# Edits to a minibinder against an HPt domain protein

The target is an HPt (histidine phosphotransfer) domain-containing protein from Tyzzerella sp. An114. Its binding site is mostly helical, with a hydrophobic patch bordered by charged and polar side chains. All structures and binding outcomes described here are computed predictions, not measurements.

Target sequence: MPMILKELSEILNIDLATTVARFGNNEMLFVRFIKKFPNDKTYSALCEAVENKDYKAIETSAHTLKGIAANLGLSEIQSFSDNIVIAVRNEKYDDIGELFVTLKSVYQKAIDAISCLE

Starting binder, a 94-residue minibinder: SVEEELQELFEEFIRILAEDDGDDDELFSDPDRGKLIPILRKFARVMEEHDMDDDLEEFERRLERFERDPDNMNALLEIFSFMREVVEKVKQSR

Predicted structure:
Amino acid sequence: MPMILKELSEILNIDLATTVARFGNNEMLFVRFIKKFPNDKTYSALCEAVENKDYKAIETSAHTLKGIAANLGLSEIQSFSDNIVIAVRNEKYDDIGELFVTLKSVYQKAIDAISCLE
Amino acid sequence: SVEEELQELFEEFIRILAEDDGDDDELFSDPDRGKLIPILRKFARVMEEHDMDDDLEEFERRLERFERDPDNMNALLEIFSFMREVVEKVKQSR
Repeated sequence: MPMILKELSEILNIDLATTVARFGNNEMLFVRFIKKFPNDKTYSALCEAVENKDYKAIETSAHTLKGIAANLGLSEIQSFSDNIVIAVRNEKYDDIGELFVTLKSVYQKAIDAISCLE
Repeated sequence: SVEEELQELFEEFIRILAEDDGDDDELFSDPDRGKLIPILRKFARVMEEHDMDDDLEEFERRLERFERDPDNMNALLEIFSFMREVVEKVKQSR
């Protein structure tokens, strides 16, 4: 089901004016980057790190995902990725499983919405 | 001025990323990287020439990551984000 950029921004709570300004006020360039987001391997690296309980890799991947999400205006992914980084840094390793379930949910919501973008 | 030079290089970087060269699915193709790297190096030279040592050190770290893994979306986004921050910082310093 195709959608336009404004609809995507409403679904994902993207501050479109601020975010597109980061891309030189070029909506087409922003759309190119956000359409490539599902192909970025950072999330799958995080999934693998969580499965292996590799806490250094979890922190690295979550921190990278936070940065990508921040640049693309994906505030939910940014926030929940940051929660995982904080949990690793505070050695709250038992919290990571539940935090990752939450991140997975907001990540899937973003991927589904982006897949419908024209 | 340093602001004008950095702004022009940032705009050229954006223009190259936004250009449709007949392969509209490829943002990080080898031809695009060949155009991008010289611009990024000019950006670093302008910062060096104007004694922006702390910003230059961070920019060079991000450029090195991009050159090592040019298919990495995060590496490109971090360079893009940092260039924008530098340009805005210079504008605010006027």

The starting binder meets the target through helix 1, helix 4 and a loop, covering target residues that include Phe23, Leu29, Phe33 and Ile68. Each variant is made from, and compared with, the best design so far, called the template.

## 1. F28L

F28L has a neutral influence on predicted binding. The binder's loop residue Phe28 rests against target Phe33, whereas the smaller leucine makes no lasting contact. Elsewhere, binder Asp24 gains a backbone hydrogen bond to target Asn39, and binder Met73 loses target Leu72. The aromatic contact appears dispensable, and the template stays.

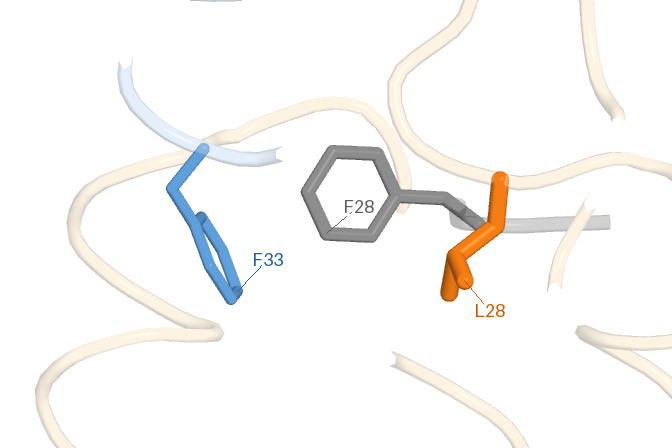
F28L beside target Phe33, with the old side chain in gray, the new one in orange and target residues in blue. Only one of the repeated predictions is pictured each time, with dashes for its possible hydrogen bonds; the text follows the consensus of the predictions, so the two can differ.

## 2. A18L

A18L neither helps nor hurts modelled binding. In helix 1, leucine trades alanine's backbone hydrogen bond to target Arg32 for packing against target Met28 and Leu29, while binder Phe80 loses target Arg22. Gains and losses may cancel, and the edit is set aside.

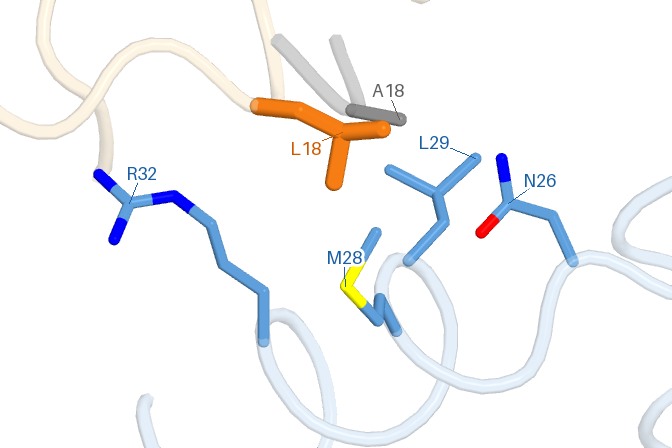
A18L with target Asn26, Met28, Leu29 and Arg32.

## 3. E19D

With E19D, the binder is predicted to bind as before. Either acidic side chain at this loop position only grazes target Arg32, so shortening it changes little. The template keeps Glu19.

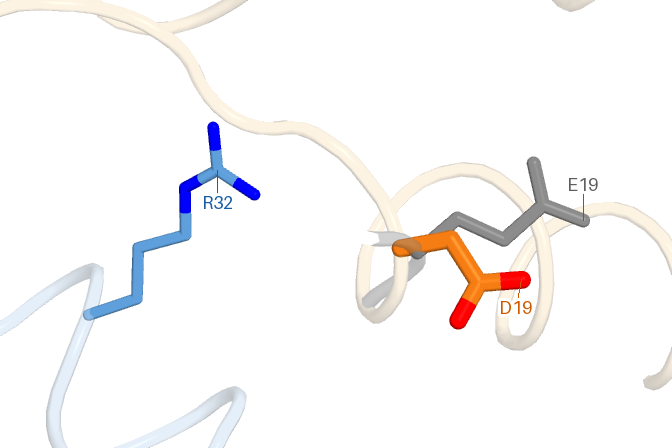
E19D near target Arg32.

## 4. I14V

I14V leaves computed binding about level with the template. Ile14, in helix 1, lightly touches target Phe23, Gly24, Asn26 and Leu29, and valine still brushes the last two. Binder Met73 also exchanges target Leu72 for Ile68. The missing methyl group seems to matter little, and Ile14 stays.

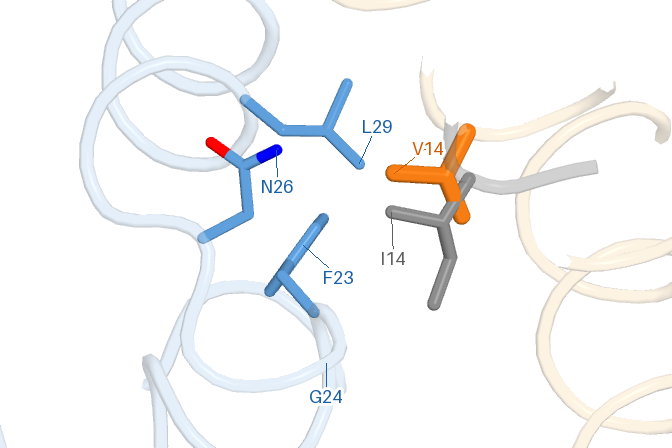
I14V with target Phe23, Gly24, Asn26 and Leu29.

## 5. M73L and S81I

Together, M73L and S81I in helix 4 favor predicted binding. Leu73 keeps methionine's contacts with target Phe33, Phe37 and Asp40 and adds Lys36 and Ile68, while target Leu72 passes to binder Leu77. Ile81 brushes target Arg22 as well as the Asn71 that serine touched. Branched hydrophobic side chains may fit this surface better, though neither edit can be credited alone. Both enter the template.

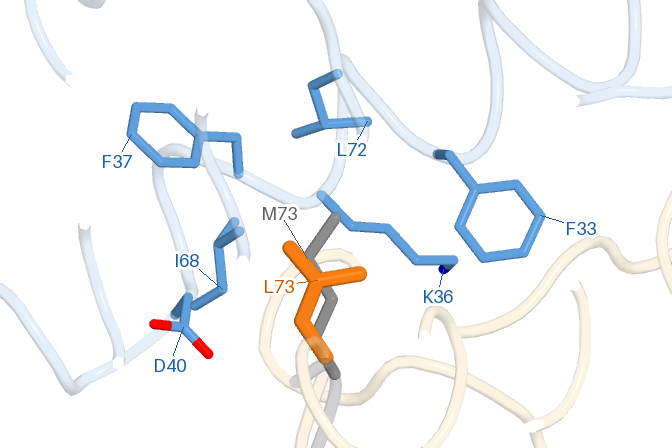
M73L among target Phe33, Lys36, Phe37, Asp40, Ile68 and Leu72.

## 6. R84A

R84A hurts modelled binding. Arg84, in helix 4, lies against target Arg22; alanine loses that contact, and binder Leu73 loses target Ile68. Although the arginines share a positive charge, their long side chains can pack together, which plausibly outweighs the repulsion. Arg84 is retained.

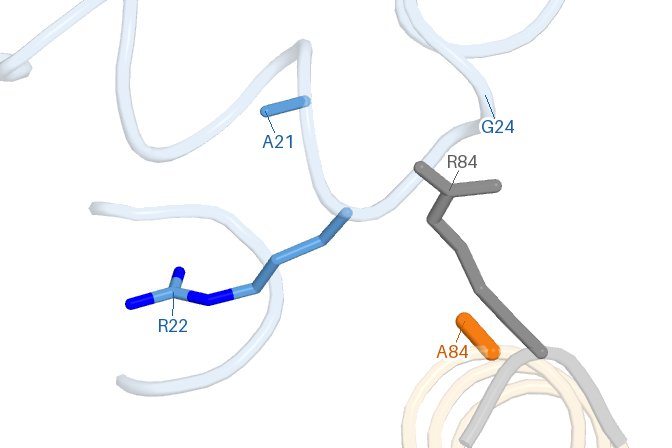
R84A with target Ala21, Arg22 and Gly24.

## 7. N72S

The N72S variant is expected to bind about as tightly as the template. Neither side chain at this loop position holds a contact with the target. Binder Asp23 and Glu26 gain backbone hydrogen bonds to target Lys36 without evident benefit, and the edit is not adopted.

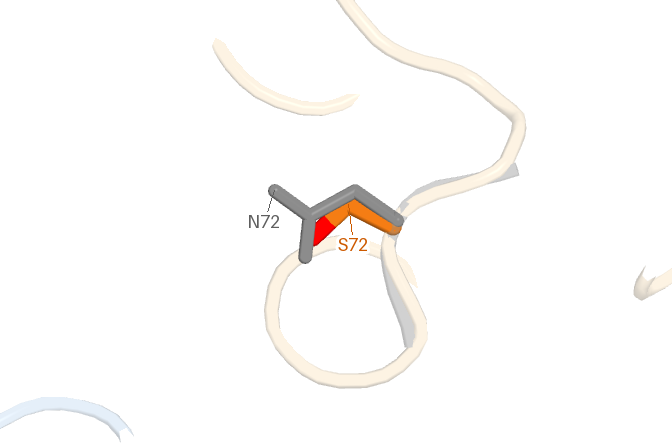
N72S, with no target residue close enough to be drawn.

## 8. N74V

N74V weakens computed binding. Asparagine and valine both sit against target Thr64 and Ile68 from helix 4, so the contacts do not explain the loss. The position may prefer a polar side chain, or one that does not branch so close to the backbone. Asn74 remains.

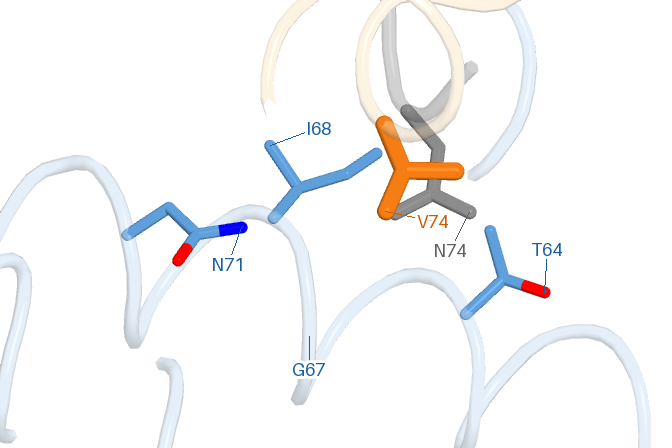
N74V with target Thr64, Gly67, Ile68 and Asn71.

## 9. L77N and R84I

L77N with R84I strongly disfavors predicted binding, and the binder can no longer be placed with confidence. In the template, Leu77 of helix 4 nestles among target Phe23, Phe33, Ile68, Asn71 and Leu72, and Arg84 lies along target Arg22. A polar amide probably suits that largely hydrophobic pocket poorly, but losing Arg84 may also contribute. Neither edit is kept.

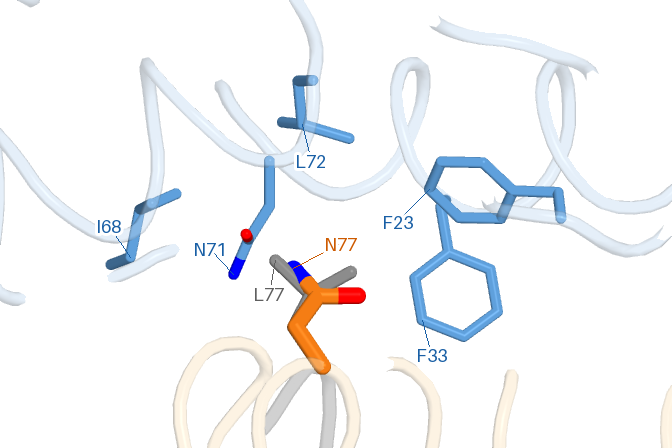
L77N with target Phe23, Phe33, Ile68, Asn71 and Leu72.

## 10. L77E and E78M

Combining L77E and E78M greatly hurts modelled binding, and no reliable complex emerges. Binder Glu78 only skims target Asn71, whereas Leu77 fills the pocket. The cost of burying a carboxylate is therefore the likelier cause, although the edits are not separated. The template is unchanged.

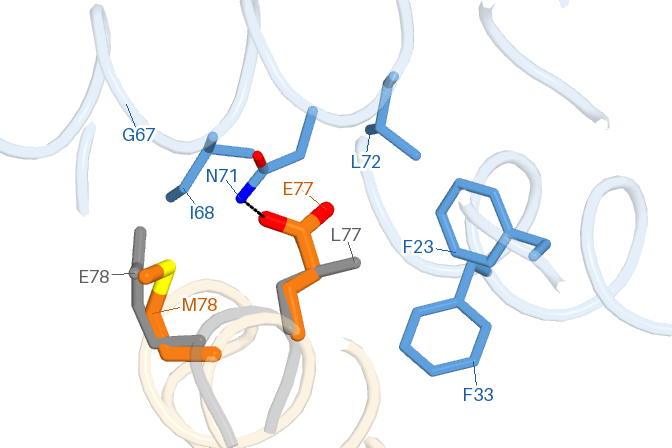
L77E and E78M with target Phe23, Phe33, Gly67, Ile68, Asn71 and Leu72.

## 11. F13L, L27I and N72S

With F13L, L27I and N72S, the binder is predicted to bind more tightly. Binder positions 13, in helix 1, and 72 hold no target contact before or after. In the loop, Ile27 gives up leucine's packing and backbone hydrogen bond with target Lys36, only grazing Lys36 and Asn39. The contacts do not account for the gain, which may arise within the binder itself. N72S was neutral alone, but all three edits are carried forward.

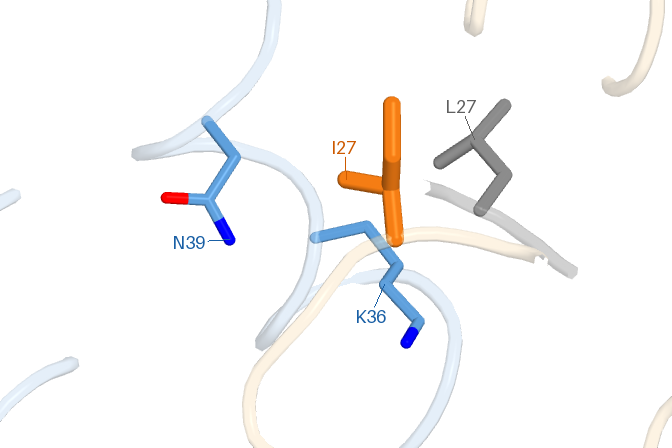
L27I near target Lys36 and Asn39.

## 12. N74H

Computed binding is essentially unchanged by N74H. Histidine keeps asparagine's contacts with target Thr64 and Ile68 and adds Gly67. Binder Glu78 gains a hydrogen bond to target Asn71, while binder Leu73 loses target Phe37. Unlike valine, this polar side chain is tolerated, but the template keeps Asn74.

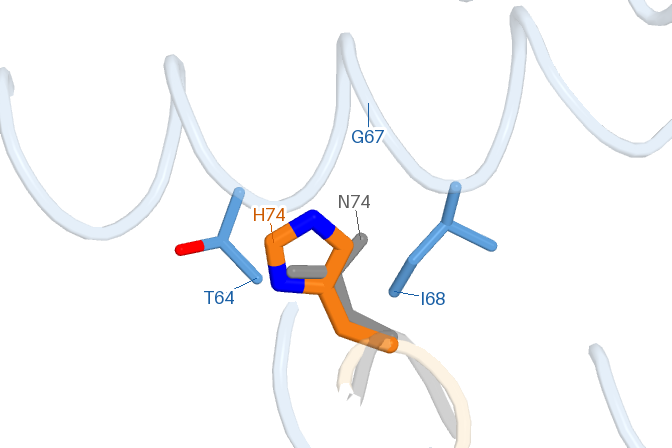
N74H with target Thr64, Gly67 and Ile68.

## 13. D21S, I27W and L77K

D21S, I27W and L77K together strongly disfavor predicted binding, and the binder docks differently. Lys77 leaves the leucine's pocket, forming a salt bridge with target Asp40, a hydrogen bond to Thr42 and a contact with Thr64. Trp27, replacing a peripheral isoleucine, covers target Phe33, Lys36, Phe37, Ile68 and Leu72. Ser21 meets target Lys36, whereas aspartate brushed Arg32. These new contacts apparently cannot compensate for the original arrangement, and the variant is dropped.

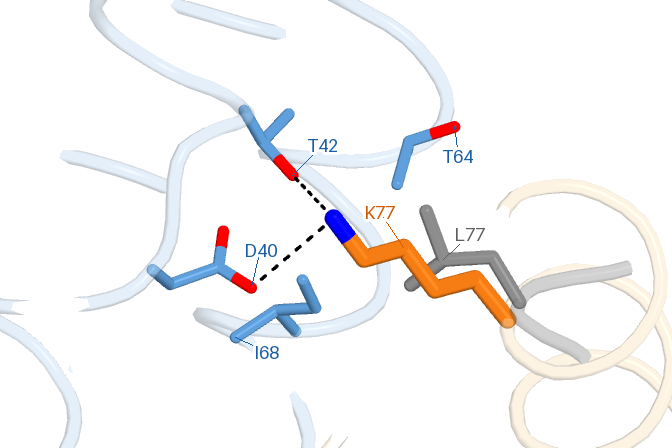
L77K with target Asp40, Thr42, Thr64 and Ile68, the old binder laid onto the new pose.

## 14. F80L

F80L neither improves nor impairs modelled binding. In helix 4, Phe80 contacts target Phe23 and Leu29, while leucine contacts Phe23 and Phe33. Binder Phe10 gains target Gly24, and binder Leu73 loses target Phe37. Hydrophobic bulk seems sufficient here without an aromatic ring. Phe80 stays.

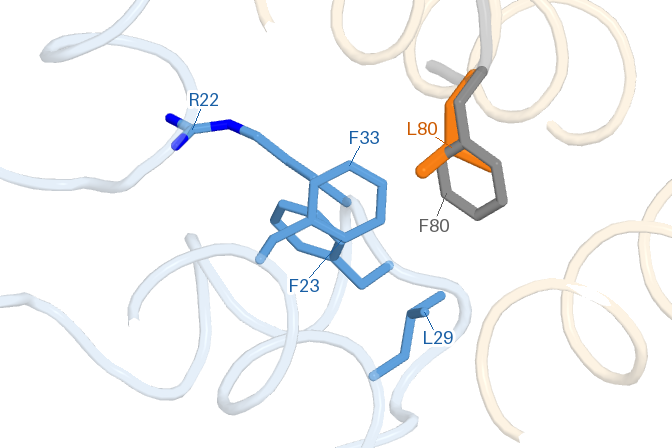
F80L with target Arg22, Phe23, Leu29 and Phe33.

## 15. D21S, S72A and L73M

With D21S, S72A and L73M, the binder is expected to bind more loosely. Position 21 still grazes target Arg32, and Ala72 newly brushes target Asp40. Met73 keeps leucine's contacts with target Phe33, Phe37 and Asp40, including a backbone hydrogen bond to Asp40, but exchanges Lys36 and Ile68 for Leu72. This mirrors variant 5 and suggests, without isolating it, a preference for leucine. None of the edits is kept.

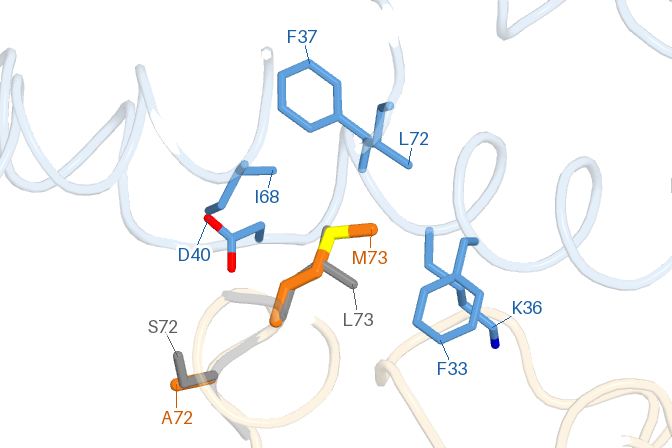
L73M and S72A with target Phe33, Lys36, Phe37, Asp40, Ile68 and Leu72.

## 16. A18N, L77K and F80N

A18N, L77K and F80N leave computed binding far weaker, with no dependable placement of the binder. Ala18 only skims target Leu29 and Arg32, but Leu77 fills its pocket and Phe80 covers target Phe23 and Leu29. Making both polar probably removes much of the hydrophobic interface. The template stands.

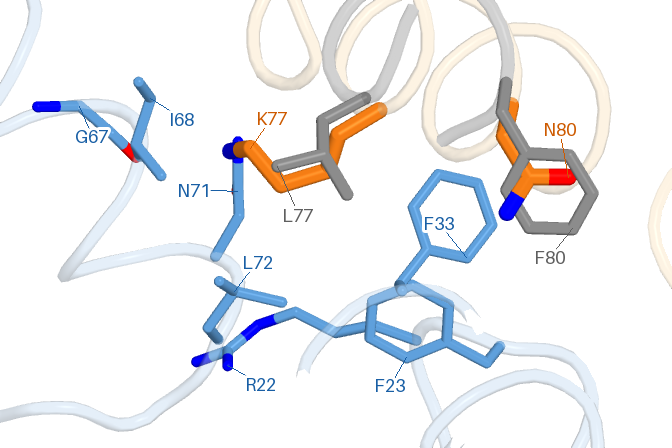
L77K and F80N laid onto the earlier design's pose, with target residues including Phe23, Phe33, Ile68 and Leu72.

## 17. A18L

On the current template, A18L favors predicted binding. Leucine replaces alanine's light touch on target Leu29 and Arg32 with packing against target Met28 and Leu29, both good hydrophobic partners. In variant 2, the same edit cost a hydrogen bond and another contact; here it costs neither, which may explain the difference. Leu18 joins the template.

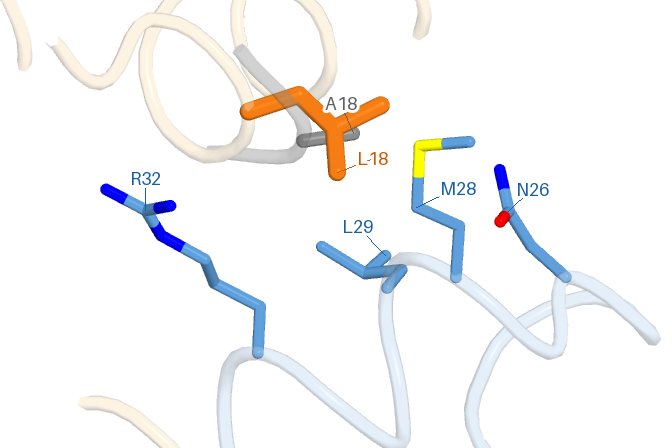
A18L with target Asn26, Met28, Leu29 and Arg32.

## 18. I27K

I27K helps modelled binding. In this template, Ile27 lies against target Lys36 and Asp40, whereas lysine makes no persistent target contact. Binder Glu19 gains a backbone hydrogen bond to target Arg32, binder Leu76 gains target Lys36, and binder Leu73 loses target Phe33. The benefit seems indirect, perhaps because a solvent-friendly side chain lets the acidic loop settle differently. The edit is adopted.

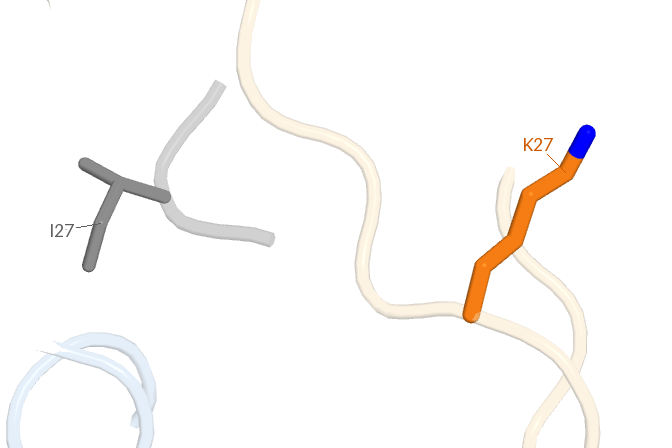
I27K, with the old binder laid onto the new pose and no target residue close enough to be drawn.

## The best design and what the target favors

Variant 18 is the best design, with a confidently modelled interface and predicted binding far better than at the start. It carries F13L, A18L, L27K, N72S, M73L and S81I.

Final sequence: SVEEELQELFEELIRILLEDDGDDDEKFSDPDRGKLIPILRKFARVMEEHDMDDDLEEFERRLERFERDPDSLNALLEIFIFMREVVEKVKQSR

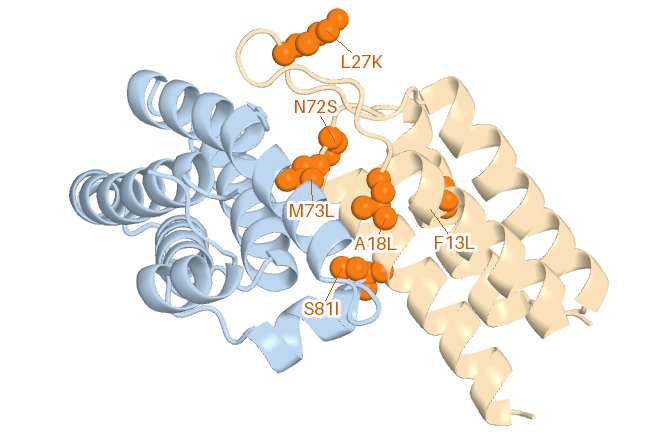
The final complex, with the target in pale blue, the binder in pale orange and side chains that differ from the start as orange spheres.

The predictions favor a hydrophobic face on binder helix 4. At its center, Leu77 fits among target Phe23, Phe33, Ile68, Asn71 and Leu72. It is flanked by Leu73 against target Lys36, Phe37, Asp40 and Ile68, Leu76 against target Phe33 and Lys36, and Ile81 against target Arg22 and Asn71. Binder position 80 accepts phenylalanine or leucine over target Phe23. Helix 1 extends the hydrophobic surface, with Ile14, Leu17 and Leu18 around target Leu29.

At the edges, the predictions favor polar side chains: asparagine or histidine at binder position 74, lysine over isoleucine at 27, and arginine at 84, which packs against target Arg22 and hydrogen-bonds to its backbone. The final model also has backbone hydrogen bonds from binder positions 18 and 19 to target Arg32, and a salt bridge between binder Asp30 and target Lys36.

The predictions disfavor valine at binder position 74, alanine at 84 and, less certainly, methionine at 73. Above all, they argue against polar or charged residues at 77: every such variant fares far worse, although each also carries other edits.